Target, a WXG100 family type VII secretion target from Lachnospiraceae: MMMDVHLKVTPEELKVKAEQVNGHLSALRQRFQSMEQSVNRSASYWQGEAGDMHRRDYQERKEGIGEIFRRLSEQVSDLQAIAANYQESERQVSEFLGDLPSDVIL

Starting nanobody, numbered sequentially along its chain: QVQLVESGGGSVQAGGSLRLSCAASGSIDDIEATGWFRQAPGKEREGVAALDWLFDFAYYANSVKGRFTVSLDNAKNTVYLQMNSLKPEDTALYYCAATSDFNVIPLTEKAFDYWGQGTQVTVSA

Predicted starting complex, target first:
Amino acid sequence: MMMDVHLKVTPEELKVKAEQVNGHLSALRQRFQSMEQSVNRSASYWQGEAGDMHRRDYQERKEGIGEIFRRLSEQVSDLQAIAANYQESERQVSEFLGDLPSDVIL
Amino acid sequence: QVQLVESGGGSVQAGGSLRLSCAASGSIDDIEATGWFRQAPGKEREGVAALDWLFDFAYYANSVKGRFTVSLDNAKNTVYLQMNSLKPEDTALYYCAATSDFNVIPLTEKAFDYWGQGTQVTVSA
């Protein structure tokens, strides 16, 4: 059975979604930056094996977390590129229609 | 508010090396990424390299990959651009840039909020 329902997305809606995701990424990134500062500062007051392990565990996980942010940032960039391509296609059709006599239908 | 001061520009013969420095001051705790841009006479400014300060990812324009390296000295809040195997086409005014809101793939001017004054690099044949 073929899906009868589909979603129509405009270039403007794609831009809005990309901006929303971008805002969430920025907020999460800022929270993570604050966490890293706290982890780094802990070396001055939390010393010994447990403190060293905490900081080491953070560093070991950092690469994976960074990859997630990089992938999400690339997806935002891709959405922005898709929206721009849609806008150009709509502009080209609009210019074509504007050049036609009023009694021609596309 | 972030201030950026570039240094290390100069003249060198093709095949030579230079290291540019960019010292950051002000609201540096908010910096998420820095970038290097360049503008040759009569051309638009283009992205050269960028560094994610949080995750240490480096990004390079294809024209400089393998020849340029970006790095960060966290203790000095200073970003370096090591430029090796320089070519005459690398001649340009080089700018350091920074952002507190790194939310796109780097190497575009719109990704960066703060800009230095620039330092000249001249590579003679």

All structures and binding effects described here are model predictions, not experimental measurements.

## Candidate 1

What happens when D29N turns an acid in the binder's CDR1 into an amide?

Result: The predicted effect is about neutral, and the starting design remains the baseline. Neither version has a reliably modelled position on the target, so there are no contacts to interpret.

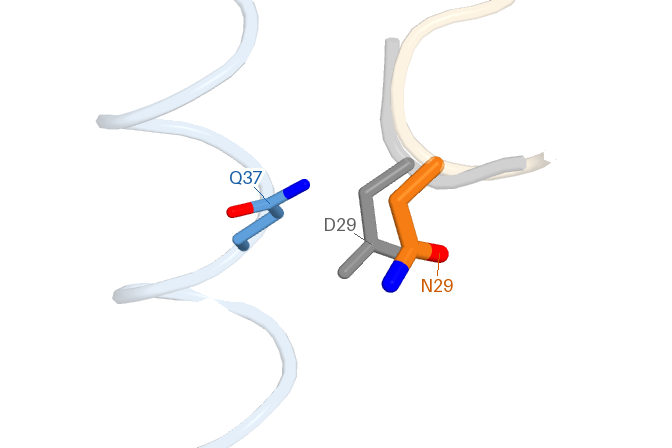
D29N near target Gln37, with the old side chain gray, the new one orange and target residues blue. Each close-up shows one of several predicted models, with close polar atoms joined by dashes; the text counts only contacts that most of the models share.

## Candidate 2

How does Y59E fare, replacing a CDR2 aromatic ring with an acid?

Result: It comes out roughly level in the prediction and is not kept. The binder's placement is still uncertain, so this says little about what position 59 needs.

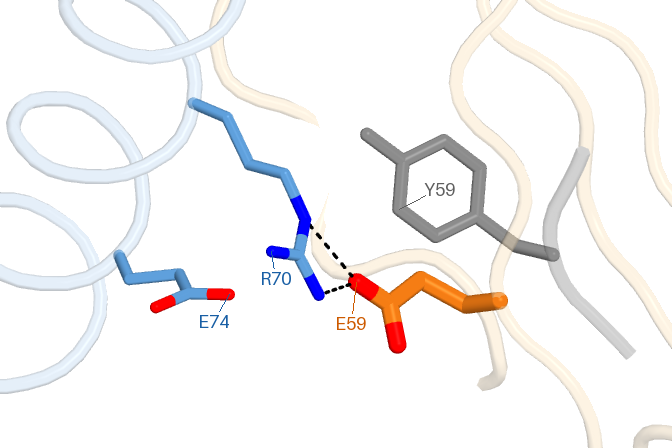
Y59E with target Arg70 and Glu74.

## Candidate 3

What if F55D + F102R puts charges in place of phenylalanines in CDR2 and CDR3?

Result: The pair underperforms in silico and is dropped. Losing hydrophobic surface may matter, but without a trustworthy pose for either design, contacts offer no explanation.

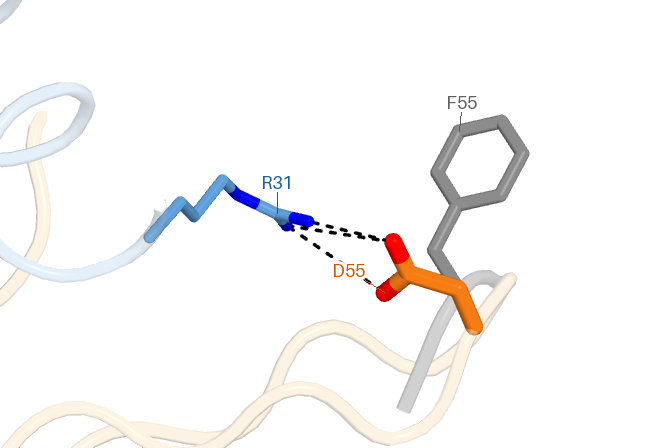
F55D near target Arg31, with the old binder laid onto the new pose.

## Candidate 4

What comes of adding aromatic rings to CDR2 and CDR3 with L54F + N103W?

Result: The pair is predicted to stabilize the complex and becomes the baseline. A well-defined pose now appears. Binder Phe54 lies against target Arg29, Phe32, Gln33, Glu36 and Lys62, and its backbone hydrogen-bonds to Lys62. Binder Trp103 rests on target Asn22.

Phe54's site plausibly suits a broad ring, since long polar side chains offer nonpolar stems to pack against. This candidate alone cannot divide the credit between the mutations.

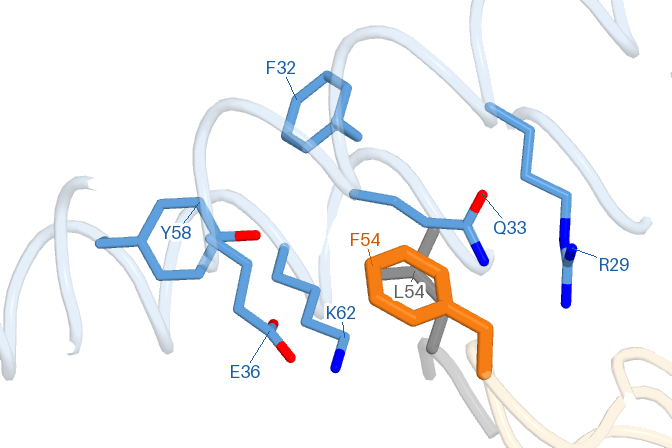
L54F among target Arg29, Phe32, Gln33, Glu36, Tyr58 and Lys62.

## Candidate 5

How does the binder respond when E32L makes a CDR1 acid hydrophobic?

Result: It comes out behind in the prediction, so Glu32 stays. That glutamate packs against target Arg29, forms a salt bridge and a backbone hydrogen bond with it, and hydrogen-bonds to target Gln33. Leucine's side chain can supply neither charge nor hydrogen bonds, which probably explains why the pose becomes uncertain.

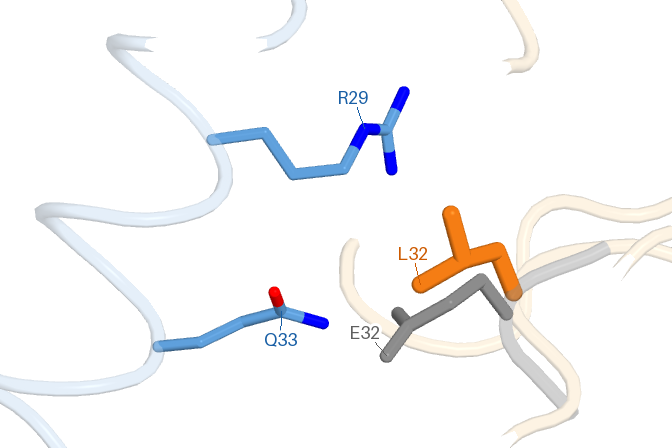
E32L with target Arg29 and Gln33.

## Candidate 6

What does I105F + P106L do at neighboring CDR3 positions?

Result: The predicted effect is positive, and both mutations join the baseline. Binder Ile105 packs against target Val76 and Gln80, while the larger Phe105 also reaches Ala18. Binder Pro106 only grazes target Ser77, and Leu106 has no consistent contact at this stage. The ring may cover more nonpolar surface, and removing proline may let the loop adjust, but neither effect is isolated.

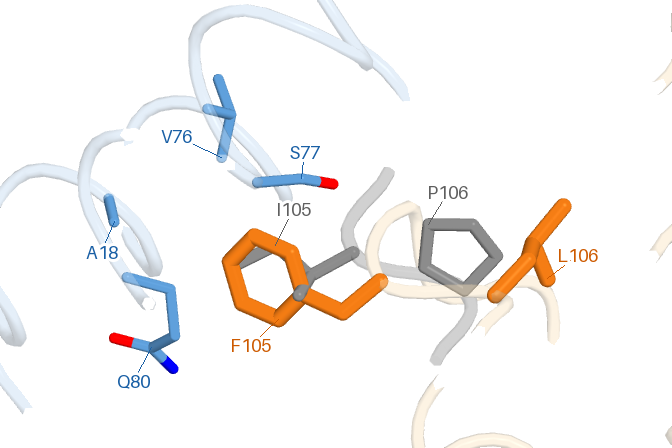
I105F + P106L with target Ala18, Val76, Ser77 and Gln80.

## Candidate 7

Does it matter if F102Y adds a hydroxyl to a CDR3 ring?

Result: Little changes in silico, and the baseline keeps Phe102. Phenylalanine touches target Arg29 and Phe69, whereas tyrosine retains only Arg29. Either ring seems adequate, perhaps because both can lie along the arginine.

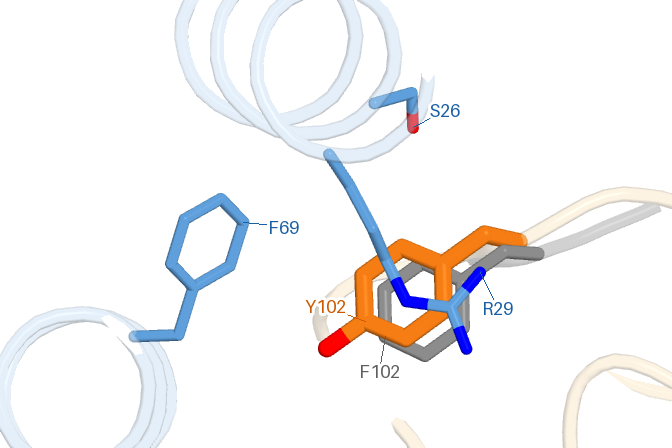
F102Y with target Ser26, Arg29 and Phe69.

## Candidate 8

What follows when F105R swaps a CDR3 ring for a long, positive side chain?

Result: The mutation is predicted to destabilize the complex and is discarded. Arg105 keeps contact with target Gln80 and picks up Ser77, but gives up Ala18 and Val76. Elsewhere, binder Phe55 loses target Arg29. The nonpolar alanine and valine are likely better covered by a hydrophobic group than by a charge that favors water.

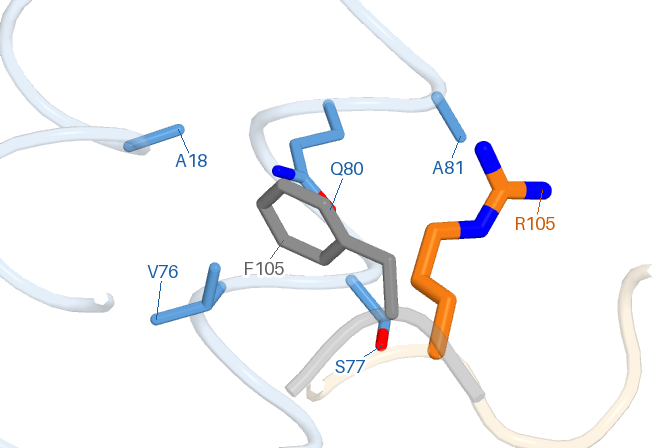
F105R with target Ala18, Val76, Ser77, Gln80 and Ala81.

## Candidate 9

What if F54A trims a CDR2 side chain to a methyl group?

Result: The candidate falls far behind in the prediction, and Phe54 stays. Alanine cannot span the target surface around Arg29, Phe32, Gln33, Glu36 and Lys62, and the binder no longer docks convincingly. This single mutation suggests that the ring anchors the interface.

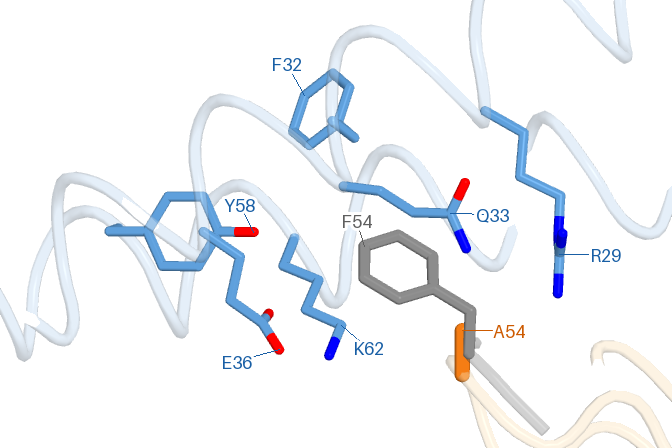
F54A laid onto the earlier design's pose, with target Arg29, Phe32, Gln33, Glu36, Tyr58 and Lys62.

## Candidate 10

How does D52Y fare, exchanging a small CDR2 acid for a large aromatic?

Result: The predicted effect is strongly negative, so the baseline stands. Binder Asp52 forms a salt bridge with target Arg29, and with tyrosine the pose is no longer dependable. Lost charge pairing, crowding or both may be responsible. Together with E32L, this suggests that Arg29 favors having both acids beside it.

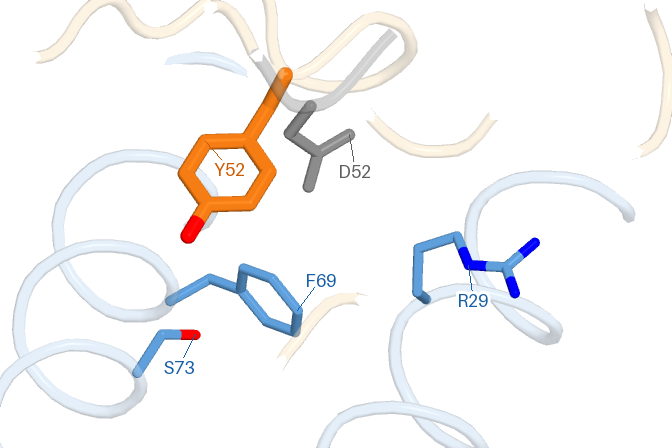
D52Y with target Arg29, Phe69 and Ser73.

## Candidate 11

What happens when W103S puts a small polar residue at this CDR3 position?

Result: It outperforms the baseline in silico and replaces it. Binder Trp103 packs against target Asn22, while Ser103 only brushes Asn22 and Ser26. Contacts alone do not explain the gain, though a small residue may fit this polar spot with less strain. The tryptophan evidently is not needed to sustain the advance of candidate 4.

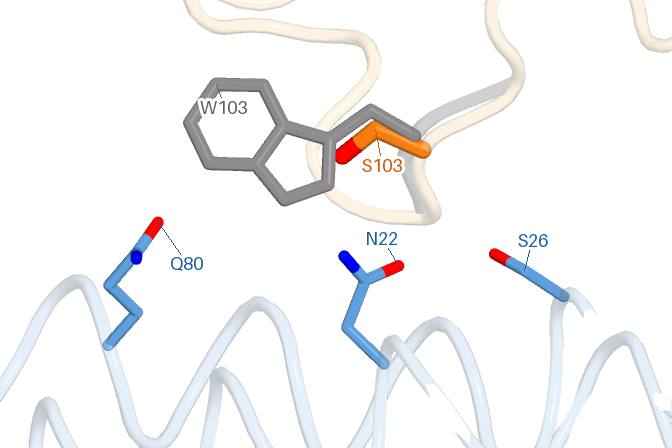
W103S with target Asn22, Ser26 and Gln80.

## Candidate 12

What is the effect of F55L, which keeps a CDR2 position hydrophobic but removes its ring?

Result: The candidate comes out behind in the prediction and is set aside. Like Phe55, leucine touches target Arg29, Lys62 and Phe69, but it misses Gly66. Glycine has no side chain, so a flat ring may fill the hollow above it better. New contacts from binder Phe57 to target Phe69, and from binder Phe102 to target Leu25 and Ser26, do not compensate.

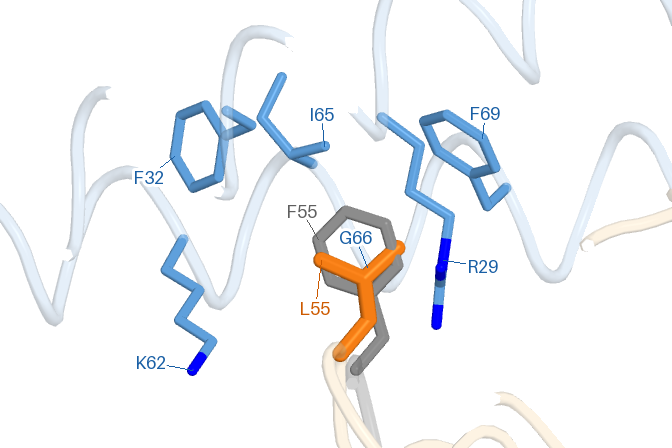
F55L with target Arg29, Phe32, Lys62, Ile65, Gly66 and Phe69.

## Candidate 13

What comes of placing adjacent acids in CDR3 with F102E + S103D?

Result: The pair is predicted to destabilize the complex, and neither mutation is kept. Binder Glu102 preserves the backbone hydrogen bond to target Ser26 and the packing on Arg29. It loses Phe69 but packs against and hydrogen-bonds to Gln30. Binder Asp103 hydrogen-bonds to target Asn22, and binder Val104 gains Phe69.

The new hydrogen bonds may not repay the cost of drawing neighboring charges out of water, though neither mutation can be singled out.

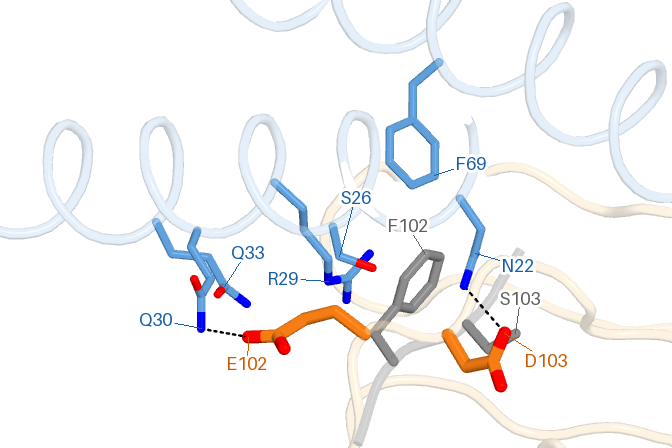
F102E + S103D with target Asn22, Ser26, Arg29, Gln30, Gln33 and Phe69.

## Candidate 14

How does a positive charge in CDR3, introduced by S103K, compare?

Result: It underperforms by a wide margin in silico, so Ser103 stays. Lysine turns serine's light touch into packing against target Asn22, while binder Glu32 loses its packing on target Arg29. As with tryptophan, extra bulk here seems unhelpful, and a charge with no acidic partner may add to the penalty.

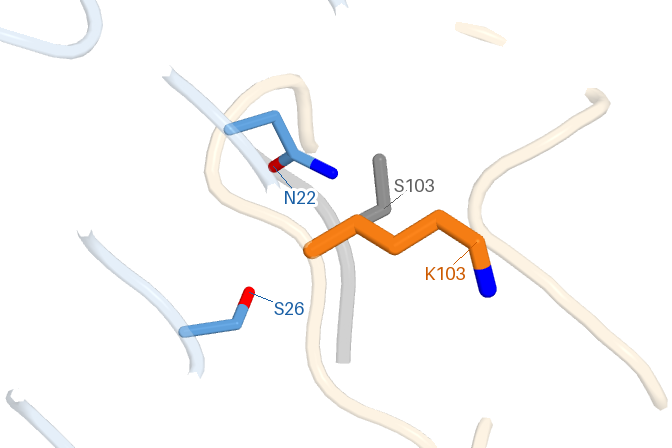
S103K with target Asn22 and Ser26.

## Candidate 15

What does A33Q do by lengthening a CDR1 side chain and making it polar?

Result: The mutation comes out ahead in the prediction and enters the baseline. Neither Ala33 nor Gln33 of the binder touches the target consistently, but other contacts shift. Binder Phe57 gains target Phe69 and Ser73, and binder Tyr59 moves from target Ser73 to Ser77. Binder Glu32 and Phe55 stop packing against target Arg29, although Glu32 keeps its salt bridge. The benefit is probably indirect, perhaps through the seating of CDR2.

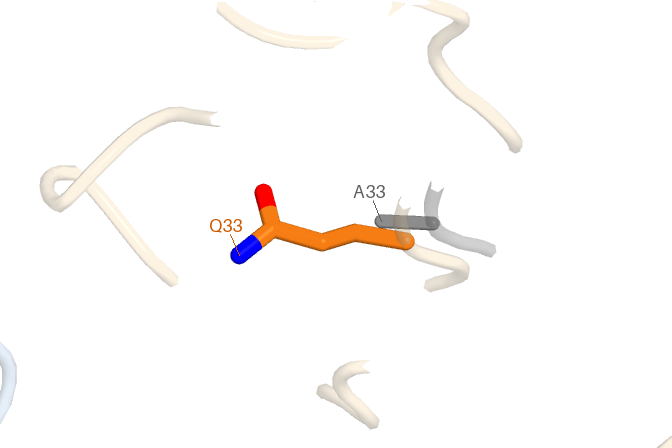
A33Q, with no target residue close enough to be drawn.

## Candidate 16

What if F54N + F57S makes these CDR2 positions smaller and polar?

Result: The predicted effect is sharply negative, and the baseline is unchanged. The pair removes the binder's Phe54 anchor along with Phe57, which covers target Phe69, Arg70 and Ser73, and no reliable pose remains. Given F54A, losing Phe54 could be explanation enough, so Phe57's own contribution is unresolved.

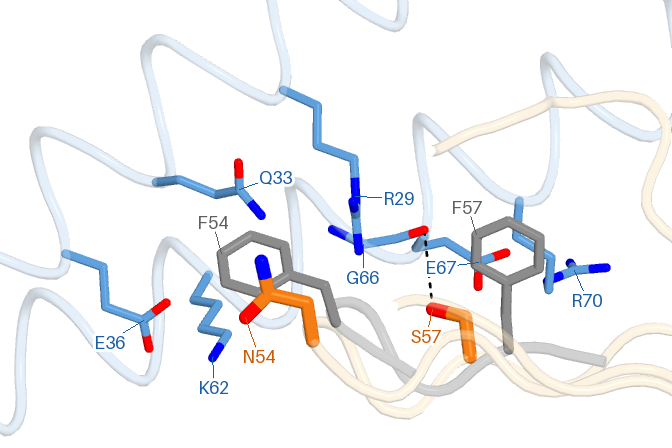
F54N + F57S with target Arg29, Gln33, Glu36, Lys62, Gly66, Glu67 and Arg70.

## What this target favors

The best design is candidate 15, carrying A33Q + L54F + N103S + I105F + P106L. It comes out far ahead of the start in the prediction and has a confidently modelled interface.

Final sequence: QVQLVESGGGSVQAGGSLRLSCAASGSIDDIEQTGWFRQAPGKEREGVAALDWFFDFAYYANSVKGRFTVSLDNAKNTVYLQMNSLKPEDTALYYCAATSDFSVFLLTEKAFDYWGQGTQVTVSA

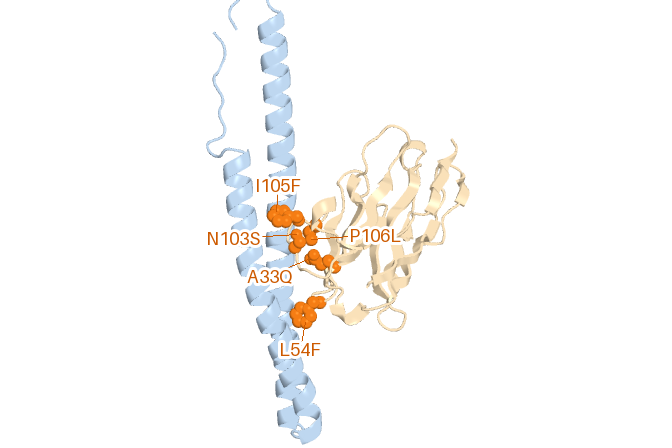
The whole final complex, with the target pale blue, the binder pale orange and side chains that differ from the start as orange spheres.

The predictions favor aromatic rings laid across the target's helices. Binder Phe54 anchors the patch around target Phe32 and Lys62, and Phe55 covers Ile65, Gly66 and Phe69. Binder Phe105 suits the nonpolar spot at target Ala18 and Val76, and position 102, beside target Arg29, accepts phenylalanine or tyrosine. Binder Phe57 and Tyr59 extend the interface, though neither is tested alone in this pose.

They also favor acids at binder positions 32 and 52 to pair with target Arg29, a small neutral residue at 103, and glutamine over alanine at 33. In the final model, the backbones of binder Val104 and Leu106 hydrogen-bond to target Ser77, so that stretch of CDR3 is probably worth preserving.

The changes they disfavor are shrinking the rings at 54 or 55, replacing either acid with a hydrophobic residue, and putting bulk or positive charge at 103. Arginine at 105 and paired acids at 102 and 103 also lose ground in silico.